# Reshaping a nanobody against the stress protein CsbD

The starting design was a nanobody modelled against the bacterial general stress protein CsbD, with all three binding loops resting on a largely helical site. Every structure and every verdict on binding here came from computation, with nothing measured.

Target sequence: MDRLELKGRWNELKGKVKQAHGDLTDDDLRYEEGKEDELYGRLQTKLGKTREDVIDWLRGLDRDRRP

Starting nanobody: QVQLVESGGGLVQPGGSLRLSCAASGSISRPLQSGWYRQAPGKQRELVAHIDILGSTRYADSVKGRFTISRDNAKNTVYLQMNSLKPEDTAVYYCNEYRRDISDGSYVGGTYYDSWGQGTQVTVSS

Predicted starting complex, target first:
């Protein structure tokens, strides 16, 4: 099972998520370090997708990181 | 790794239409993101259209309402339908896909890569 490491990266990635899917709320995107599974679970429920879909989606958004 | 081949470019008059195709081969993994970029002479390459793994699309302001990105997963092909073409759309169009590298045999902690096609020329001129 793929695991996306969010430690130290979530605030930037969250911005990209809101740009891609503006219908996701701040509560949907709430994240505490070490509680990635809770974030993924909310996104799975909200989007109707598997955990792997959610992780792949977030990884895709993260590829456009700028220095 | 996957190979991307663009097709469908050409010469068209203003107001005309073209449909670009980007066929992927060599990988069975789905793309996490697919996109079309363009580059006119002397300009930087710019994003034209983008579709993510969830099907969400994004377009450059200059093409909104005229261009449509779509994906046919069964054919591993991404399309760009270009309508109401203008001379300012003249450029080389490149497809890009971001994929997981399945050659490492692991989904967990896997590597990811960008692939680019060779480009297809679109020329809009009367």
């Amino acid at each position: 099972m793929d695991r996306l490491e969010l430690k130290g990266r979530w605030n930037e990635l969250k911005g990209k998520v809101k740009q891609a899917h503006g219908d996701l709320t701040d509560d949907d995107l709430r994240y505490e370090e070490g509680k990635e599974d809770e974030l993924y679970g909310r996104l799975q429920t909200k989007l109707g997708k598997t955990r792997e879909d959610v992780i792949d989606w977030l990884r895709g958004l993260d590829r456009d990181r700028r220095p | 790794q996957v190979q991307l081949v663009e097709s469908g470019g050409g010469l068209v008059q203003p107001g005309g239409s073209l449909r670009l195709s980007c066929a992927a081969s060599g990988s069975i993994s789905r793309p996490l993101q697919s996109g079309w970029y363009r580059q006119a002479p002397g300009k930087q390459r710019e994003l034209v259209a983008h579709i993510d793994i969830l099907g969400s699309t994004r377009y450059a302001d200059s093409v909104k309402g005229r261009f449509t990105i779509s994906r046919d997963n069964a054919k591993n092909t991404v399309y760009l339908q270009m309508n109401s073409l203008k001379p300012e759309d003249t450029a080389v169009y490149y497809c890009n896909e971001y994929r997981r590298d399945i050659s490492d045999g692991s989904y967990v902690g896997g590597t990811y890569y960008d692939s680019w096609g060779q480009g297809t020329q679109v020329t809009v001129s009367s």

Residues are numbered sequentially along each chain, without an antibody numbering scheme. In CDR1, Arg30 formed salt bridges with target Asp53 and Asp56, while Leu32 and Gln33 lay near target Gly60. In CDR2, Asp52, Ile53 and Leu54 gathered around target Trp57. CDR3 stretched from target Glu52, met by Tyr107, to target Arg63, met by Asn96, Tyr98 and Asp114.

Each round altered the binder and compared it with the parent sequence, the best design up to that point.

## Round 1: phenylalanine in place of Tyr107

This CDR3 substitution seemed not to matter for predicted binding, and the parent sequence stayed. Removing the hydroxyl cost hydrogen bonds to target Asp56 and the Glu52 backbone. The ring still lay against both residues and traded target Asp2 for Ile55, so nonpolar packing may have compensated.

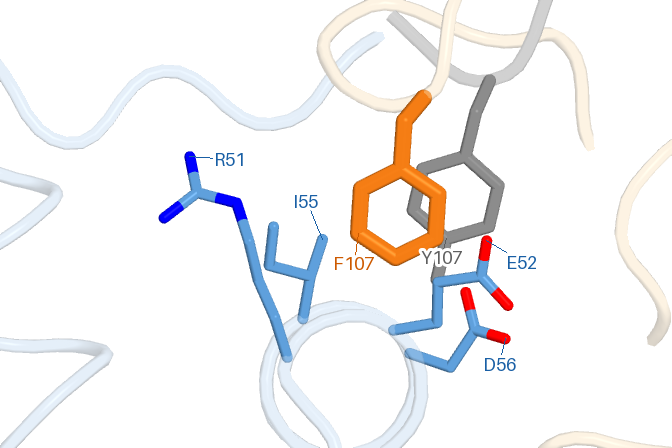
Phe107 near target Glu52, Ile55 and Asp56, with the old side chain gray (overlaid on the new pose), the new one orange and the target blue. Only one of the repeated predictions is pictured each time, with dashes for its possible hydrogen bonds; the description keeps to bonds found in a majority of the models.

## Round 2: isoleucine in place of Arg58

With Ile58 in CDR2, affinity was predicted to rise, and the substitution was kept. The arginine had only grazed target Gln19, and isoleucine made no lasting contact. Binder Arg100 gained a salt bridge to target Glu52, suggesting an indirect benefit.

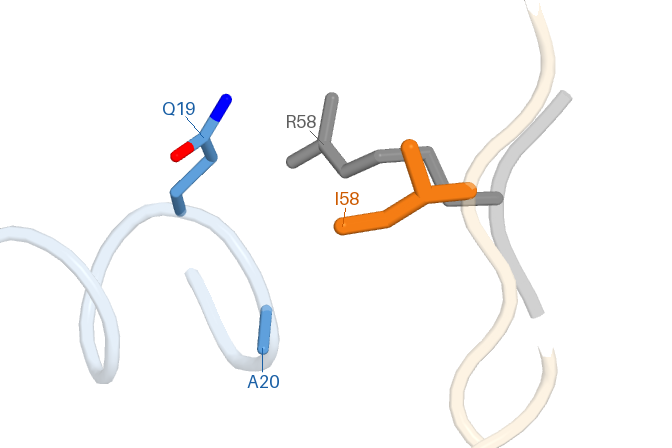
Isoleucine in place of Arg58, near target Gln19 and Ala20.

## Round 3: phenylalanine in place of Tyr98, histidine in place of Tyr112

Against the parent sequence, this CDR3 variant won on computed affinity, and both substitutions were carried forward. Phe98 kept target Gly60 and Arg63 and added Arg59, whose long side chain can lie along an aromatic ring. His112 retained target Arg59 and hydrogen-bonded to the Asp2 backbone, while binder Tyr107 let go of that aspartate. Either substitution could have supplied the gain.

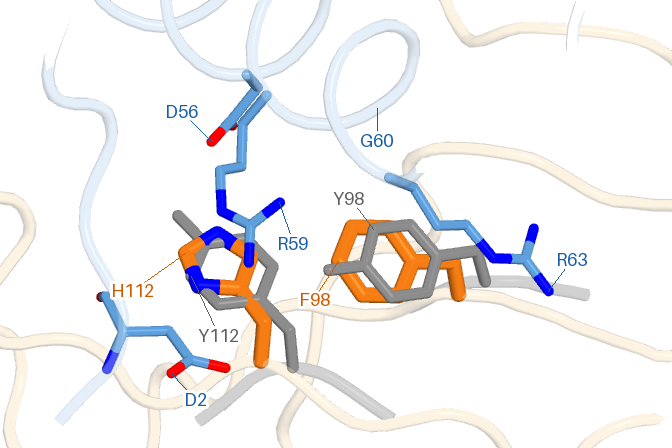
Phe98 and His112 with target Asp2, Arg59, Gly60 and Arg63.

## Round 4: alanine in place of Gln33, tyrosine in place of Gly110

Carrying this pair, the nanobody was predicted to be a far weaker binder, and both were dropped. The variant could not be placed reliably. Gln33 had hydrogen-bonded to target Arg63 and the Gly60 backbone, which alanine's methyl group cannot do. Tyrosine may also have strained CDR3, where Gly110 had merely brushed target Asp2.

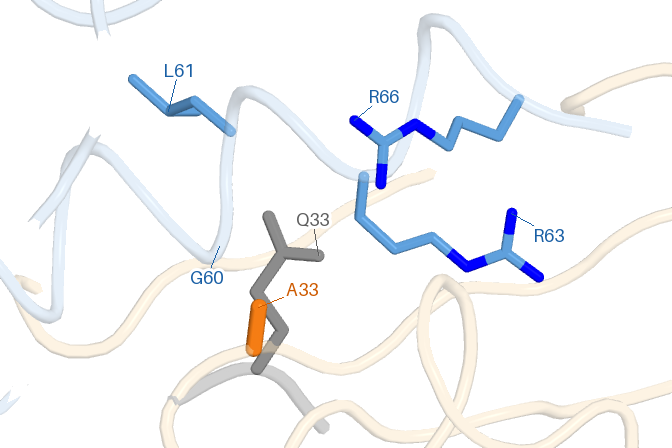
Alanine in place of Gln33, near target Gly60, Arg63 and Arg66.

## Round 5: phenylalanine in place of Leu54, asparagine in place of Ser56

These CDR2 substitutions appeared to leave modelled binding unchanged and were not kept. Phe54 held leucine's contacts with target Leu47, Lys49 and Trp57, exchanging His21 for Asp53. Asn56 rested on target Ala20 without serine's hydrogen bond to its backbone. Gains and losses may have cancelled.

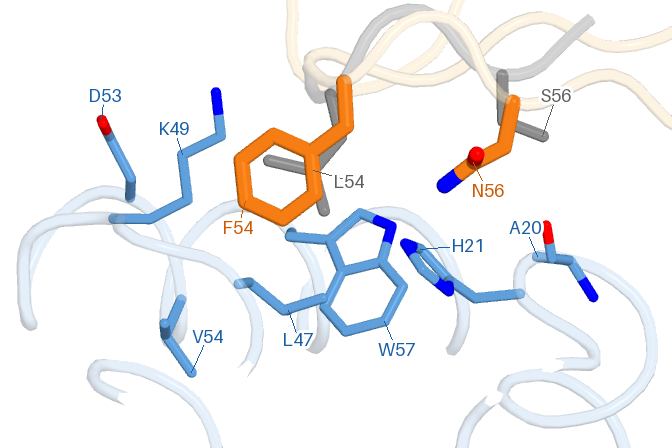
Phe54 and Asn56 among target Ala20, Leu47, Lys49 and Trp57.

## Round 6: leucine in place of Ile53, phenylalanine in place of Leu54

With this pair, expected affinity rose, giving a new parent sequence. Ile53 had been touching only target Trp57, whereas leucine, which branches farther from the backbone, also reached Asp53 and Asp56. Phe54 preserved its predecessor's contacts and added target Asp53. Fuller coverage around the tryptophan plausibly helped, though neither substitution was tested alone.

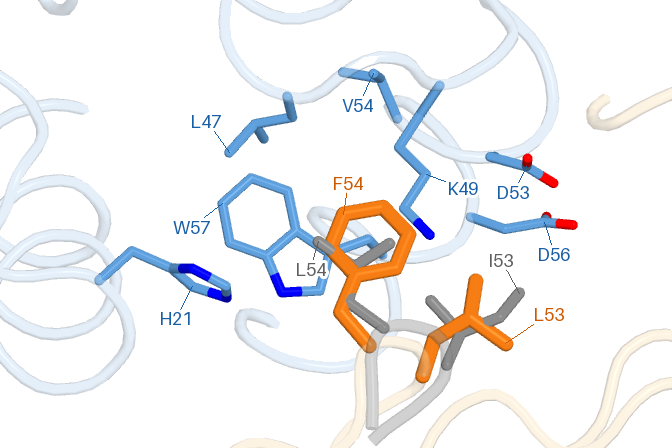
Leu53 and Phe54 against target Leu47, Lys49, Asp53, Asp56 and Trp57.

## Round 7: serine in place of Ile102

The Ser102 variant lost heavily on predicted affinity and was discarded. Neither residue held a contact with the target. Binder Ser56 gained a hydrogen bond to target His21, while binder Arg30 lost its salt bridge to target Asp56. The isoleucine may have supported the shape of CDR3, but the contacts did not establish a cause.

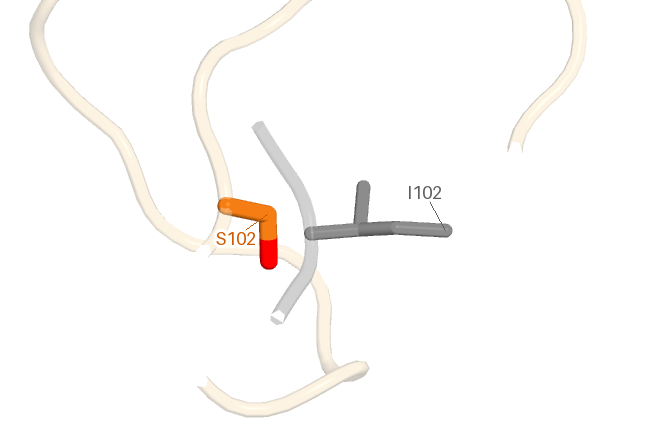
Serine in place of Ile102, with no target residue close enough to draw.

## Round 8: histidine in place of Leu32, lysine in place of Thr111

Carrying both, the design was expected to bind far more weakly, so the parent sequence stood. No dependable pose emerged. Leu32 had packed against target Asp56, where a polar ring may have fitted poorly. Thr111 had made no stable contact, but lysine brought positive charge near an arginine-rich surface.

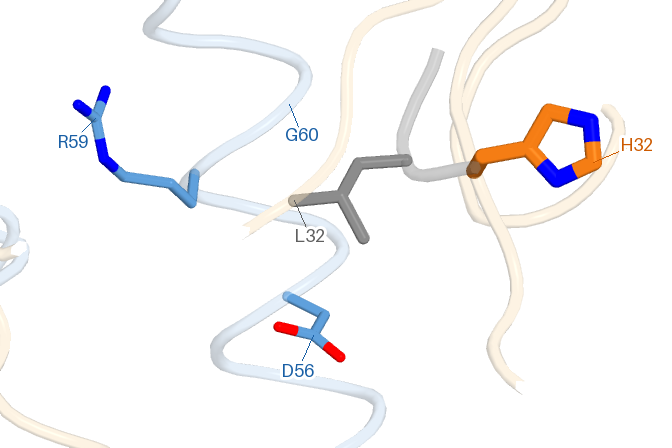
Histidine in place of Leu32, overlaid on the earlier pose near target Asp56, Arg59 and Gly60.

## Round 9: serine in place of Tyr107, tyrosine in place of Gly110

These CDR3 substitutions seemed to hurt predicted binding badly and were rejected. Tyr107 had packed against target Glu52 and hydrogen-bonded to its backbone, while the short serine held neither contact. Tyr110 only skimmed target Asp2 and Pro67. Losing the ring was a plausible cause, although Tyr110 had also appeared in round 4's setback.

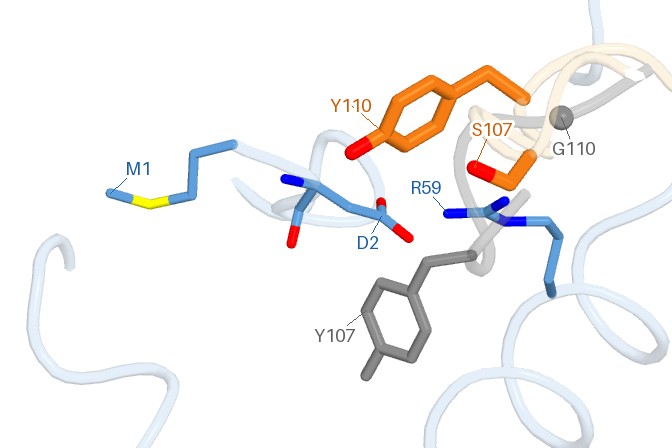
Ser107 and Tyr110 near target Met1, Asp2 and Arg59, with the old binder overlaid on the new pose.

## Round 10: valine in place of both Leu53 and Ser56

With two valines in CDR2, computed affinity fell steeply, and neither was retained. The shorter Val53 no longer reached target Asp53. Val56 touched target His21 but gave up Ala20 and its backbone hydrogen bond, and binder Ile58 lost a contact with target Gln19. The loop's fit had apparently loosened at both ends.

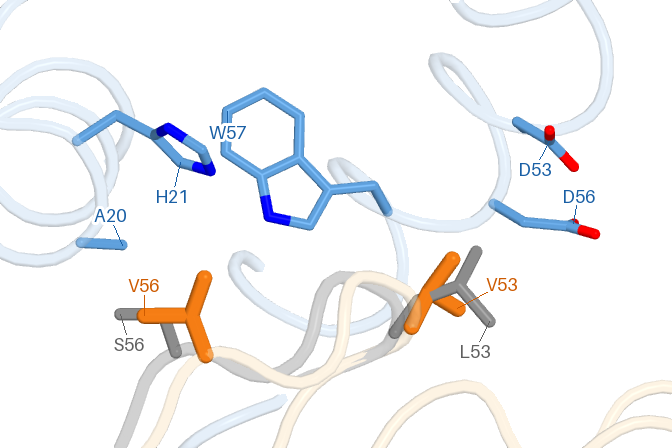
Val53 and Val56 near target Ala20, His21, Asp53 and Trp57.

## Round 11: glycine in place of Arg30, tryptophan in place of Tyr107

This variant trailed the parent sequence widely in predicted affinity and was set aside. Glycine erased the salt bridges to target Asp53 and Asp56. Trp107 left target Glu52 for Asp2, Asp56 and Arg59, and the whole pose shifted. Lost charge pairing, the bulkier ring or both could have been responsible.

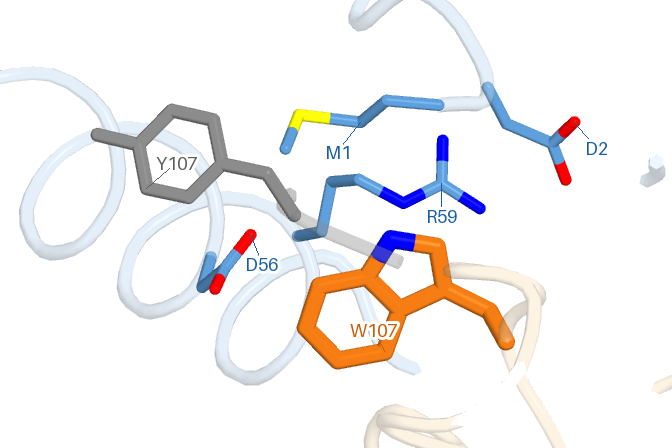
Tryptophan in place of Tyr107 near target Asp2, Asp56 and Arg59, with the old binder overlaid on the new pose.

## Round 12: asparagine in place of Gly109

Carrying Asn109, the nanobody was predicted to bind about as well as the parent sequence, which remained in place. Glycine had brushed target Asp2, and asparagine brushed Asp2 and Arg3. This edge of CDR3 apparently had room for a polar side chain but offered it little.

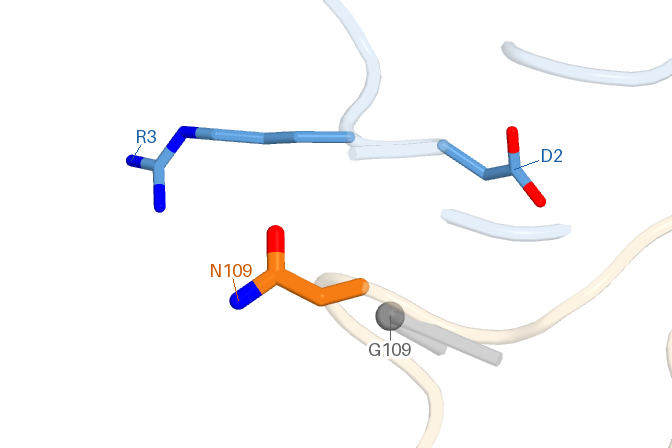
Asparagine in place of Gly109, beside target Asp2 and Arg3.

## Round 13: asparagine in place of Ser56, tyrosine in place of His112

This combination seemed to hurt modelled binding and was dropped. Asn56 again lacked the hydrogen bond to the backbone of target Ala20. The restored Tyr112 stayed against target Arg59 and added a hydrogen bond to target Asp56. With one bond lost and another gained, the contacts gave no clear explanation.

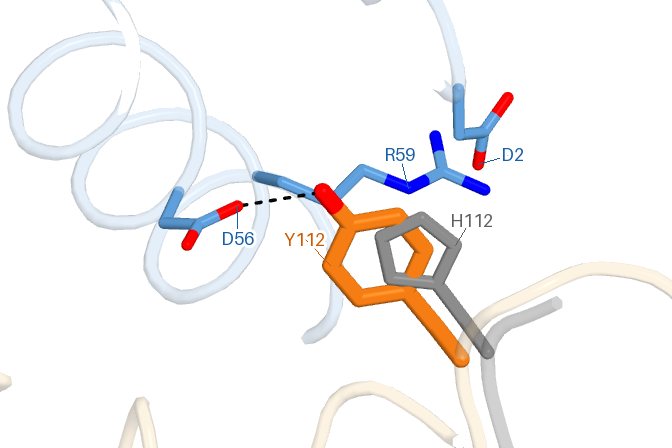
Tyrosine in place of His112, near target Asp2, Asp56 and Arg59.

## Round 14: valine in place of Leu53, leucine in place of Asn96

With these substitutions, predicted affinity dropped sharply, and the parent sequence was kept. The pose was too uncertain to interpret. Valine again shortened a side chain that had spanned target Asp53, Asp56 and Trp57, and leucine could not reproduce Asn96's hydrogen bond to target Arg63.

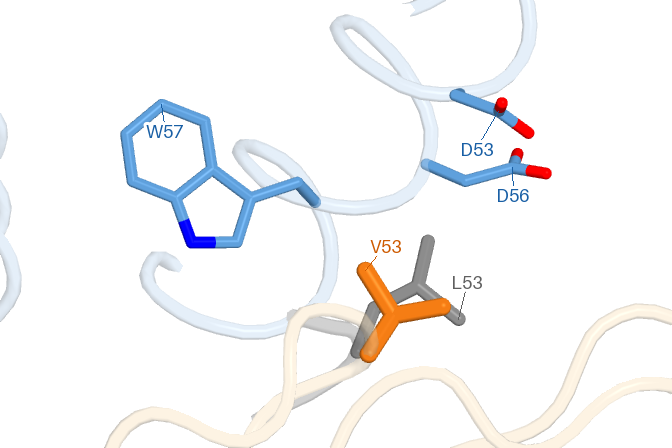
Valine in place of Leu53, near target Asp53, Asp56 and Trp57.

## Round 15: isoleucine in place of Leu32, aspartate in place of Thr111

This variant lost by a wide margin on computed affinity and went no further. Ile32 still touched target Asp56, while Asp111 came only fleetingly near target Arg63 and Arg65. The pose moved, and even a new hydrogen bond from binder Tyr107 to target Asp56 did not compensate. As in round 8, the two positions' effects could not be separated.

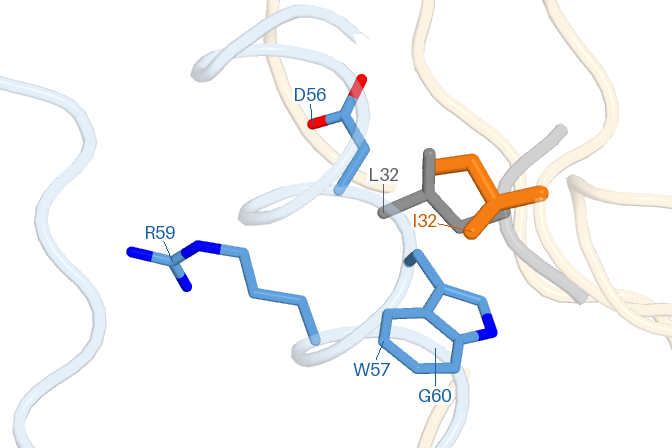
Isoleucine in place of Leu32, near target Asp56, Arg59 and Gly60.

## Round 16: asparagine in place of Ser56, lysine in place of Thr57

Carrying this CDR2 pair, the nanobody was predicted to be a stronger binder, and it became the parent sequence. Asn56 lay against target Ala20 without the backbone hydrogen bond, and neither threonine nor lysine at position 57 engaged the target. The contacts did not explain the gain. Asn56 had now appeared in a tie, a loss and a win, so its companions probably mattered.

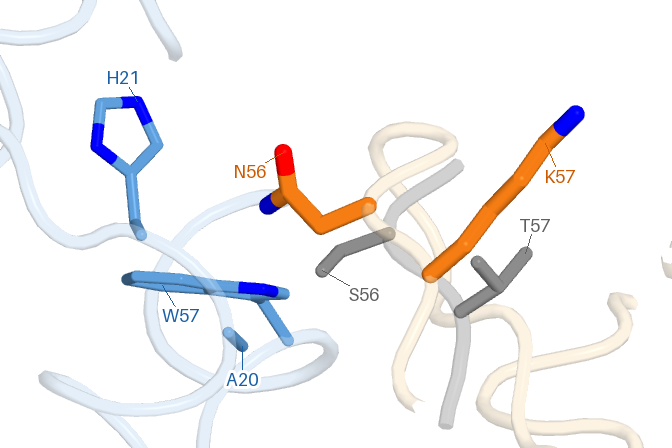
Asn56 and Lys57 near target Ala20, His21 and Trp57.

## Round 17: tryptophan in place of Asp52, glutamate in place of Arg100

These substitutions appeared to damage predicted binding severely and were rejected. No trustworthy pose was found. Binder Asp52 had hydrogen-bonded to target Trp57, where a large ring could have caused crowding. Arg100 had formed salt bridges with target Glu52 and Asp56, which would tend to repel glutamate.

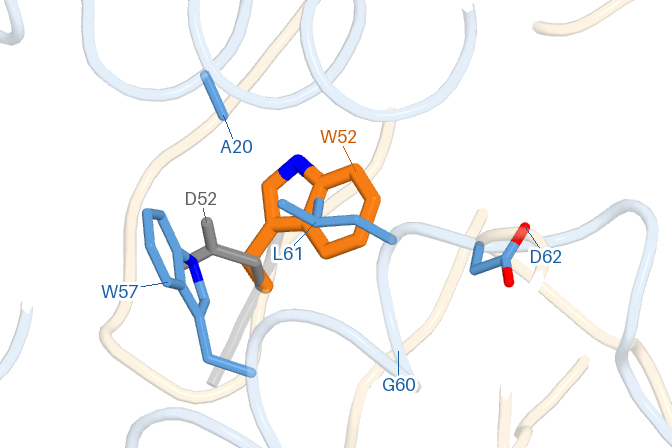
Tryptophan in place of Asp52, overlaid on the earlier pose near target Ala20, Trp57 and Gly60.

## Round 18: asparagine in place of Phe54, tyrosine in place of Phe98

With this pair, expected affinity plunged, and both were discarded. The model could not settle on a placement. Asparagine removed the nonpolar ring that had covered target Leu47, Lys49, Asp53 and Trp57. Tyrosine added a hydroxyl where Phe98 had met target Arg59, Gly60, Arg66 and Pro67. Earlier designs had docked with Tyr98, making Asn54 the likelier, though unproven, cause.

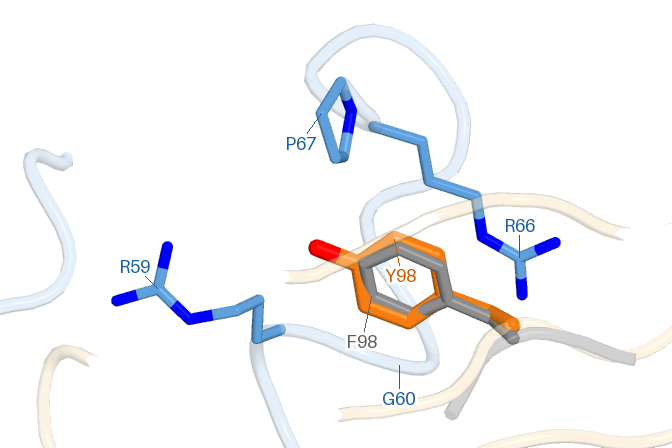
Tyrosine in place of Phe98, overlaid on the earlier pose near target Arg59, Gly60, Arg66 and Pro67.

## The final design and what CsbD asks of a binder

The best design came from round 16 and carried Leu53, Phe54, Asn56, Lys57, Ile58, Phe98 and His112. It was predicted to bind far better than the start, with moderate confidence in its interface.

Final nanobody: QVQLVESGGGLVQPGGSLRLSCAASGSISRPLQSGWYRQAPGKQRELVAHIDLFGNKIYADSVKGRFTISRDNAKNTVYLQMNSLKPEDTAVYYCNEFRRDISDGSYVGGTHYDSWGQGTQVTVSS

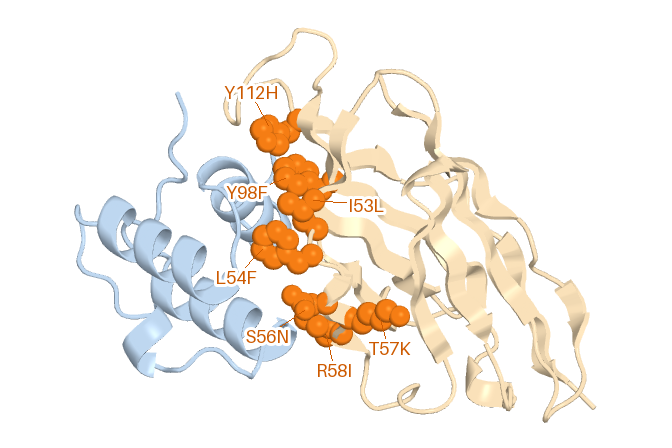
The final complex, with the target pale blue, the binder pale orange and side chains that differ from the start as orange spheres.

The predictions favored covering target Trp57 and its neighbors with sizeable nonpolar side chains at binder positions 53 and 54, beside a hydrogen bond from binder Asp52. They favored arginines at binder positions 30 and 100, facing target Glu52, Asp53 and Asp56. Near target Arg59, Arg63 and Arg66, the preferred combination was rings at binder positions 98 and 112 with hydrogen-bonding amides at 33 and 96. Binder position 107 accepted tyrosine or phenylalanine against target Glu52.

The predictions disfavored variants that shrank these side chains, removed or reversed their charges, or introduced tryptophan at binder position 52 or 107, though all that evidence came from paired substitutions. They also favored leaving binder Leu32, Gly110 and Thr111 alone, and keeping Ile102, which mattered despite having no lasting contact with the target.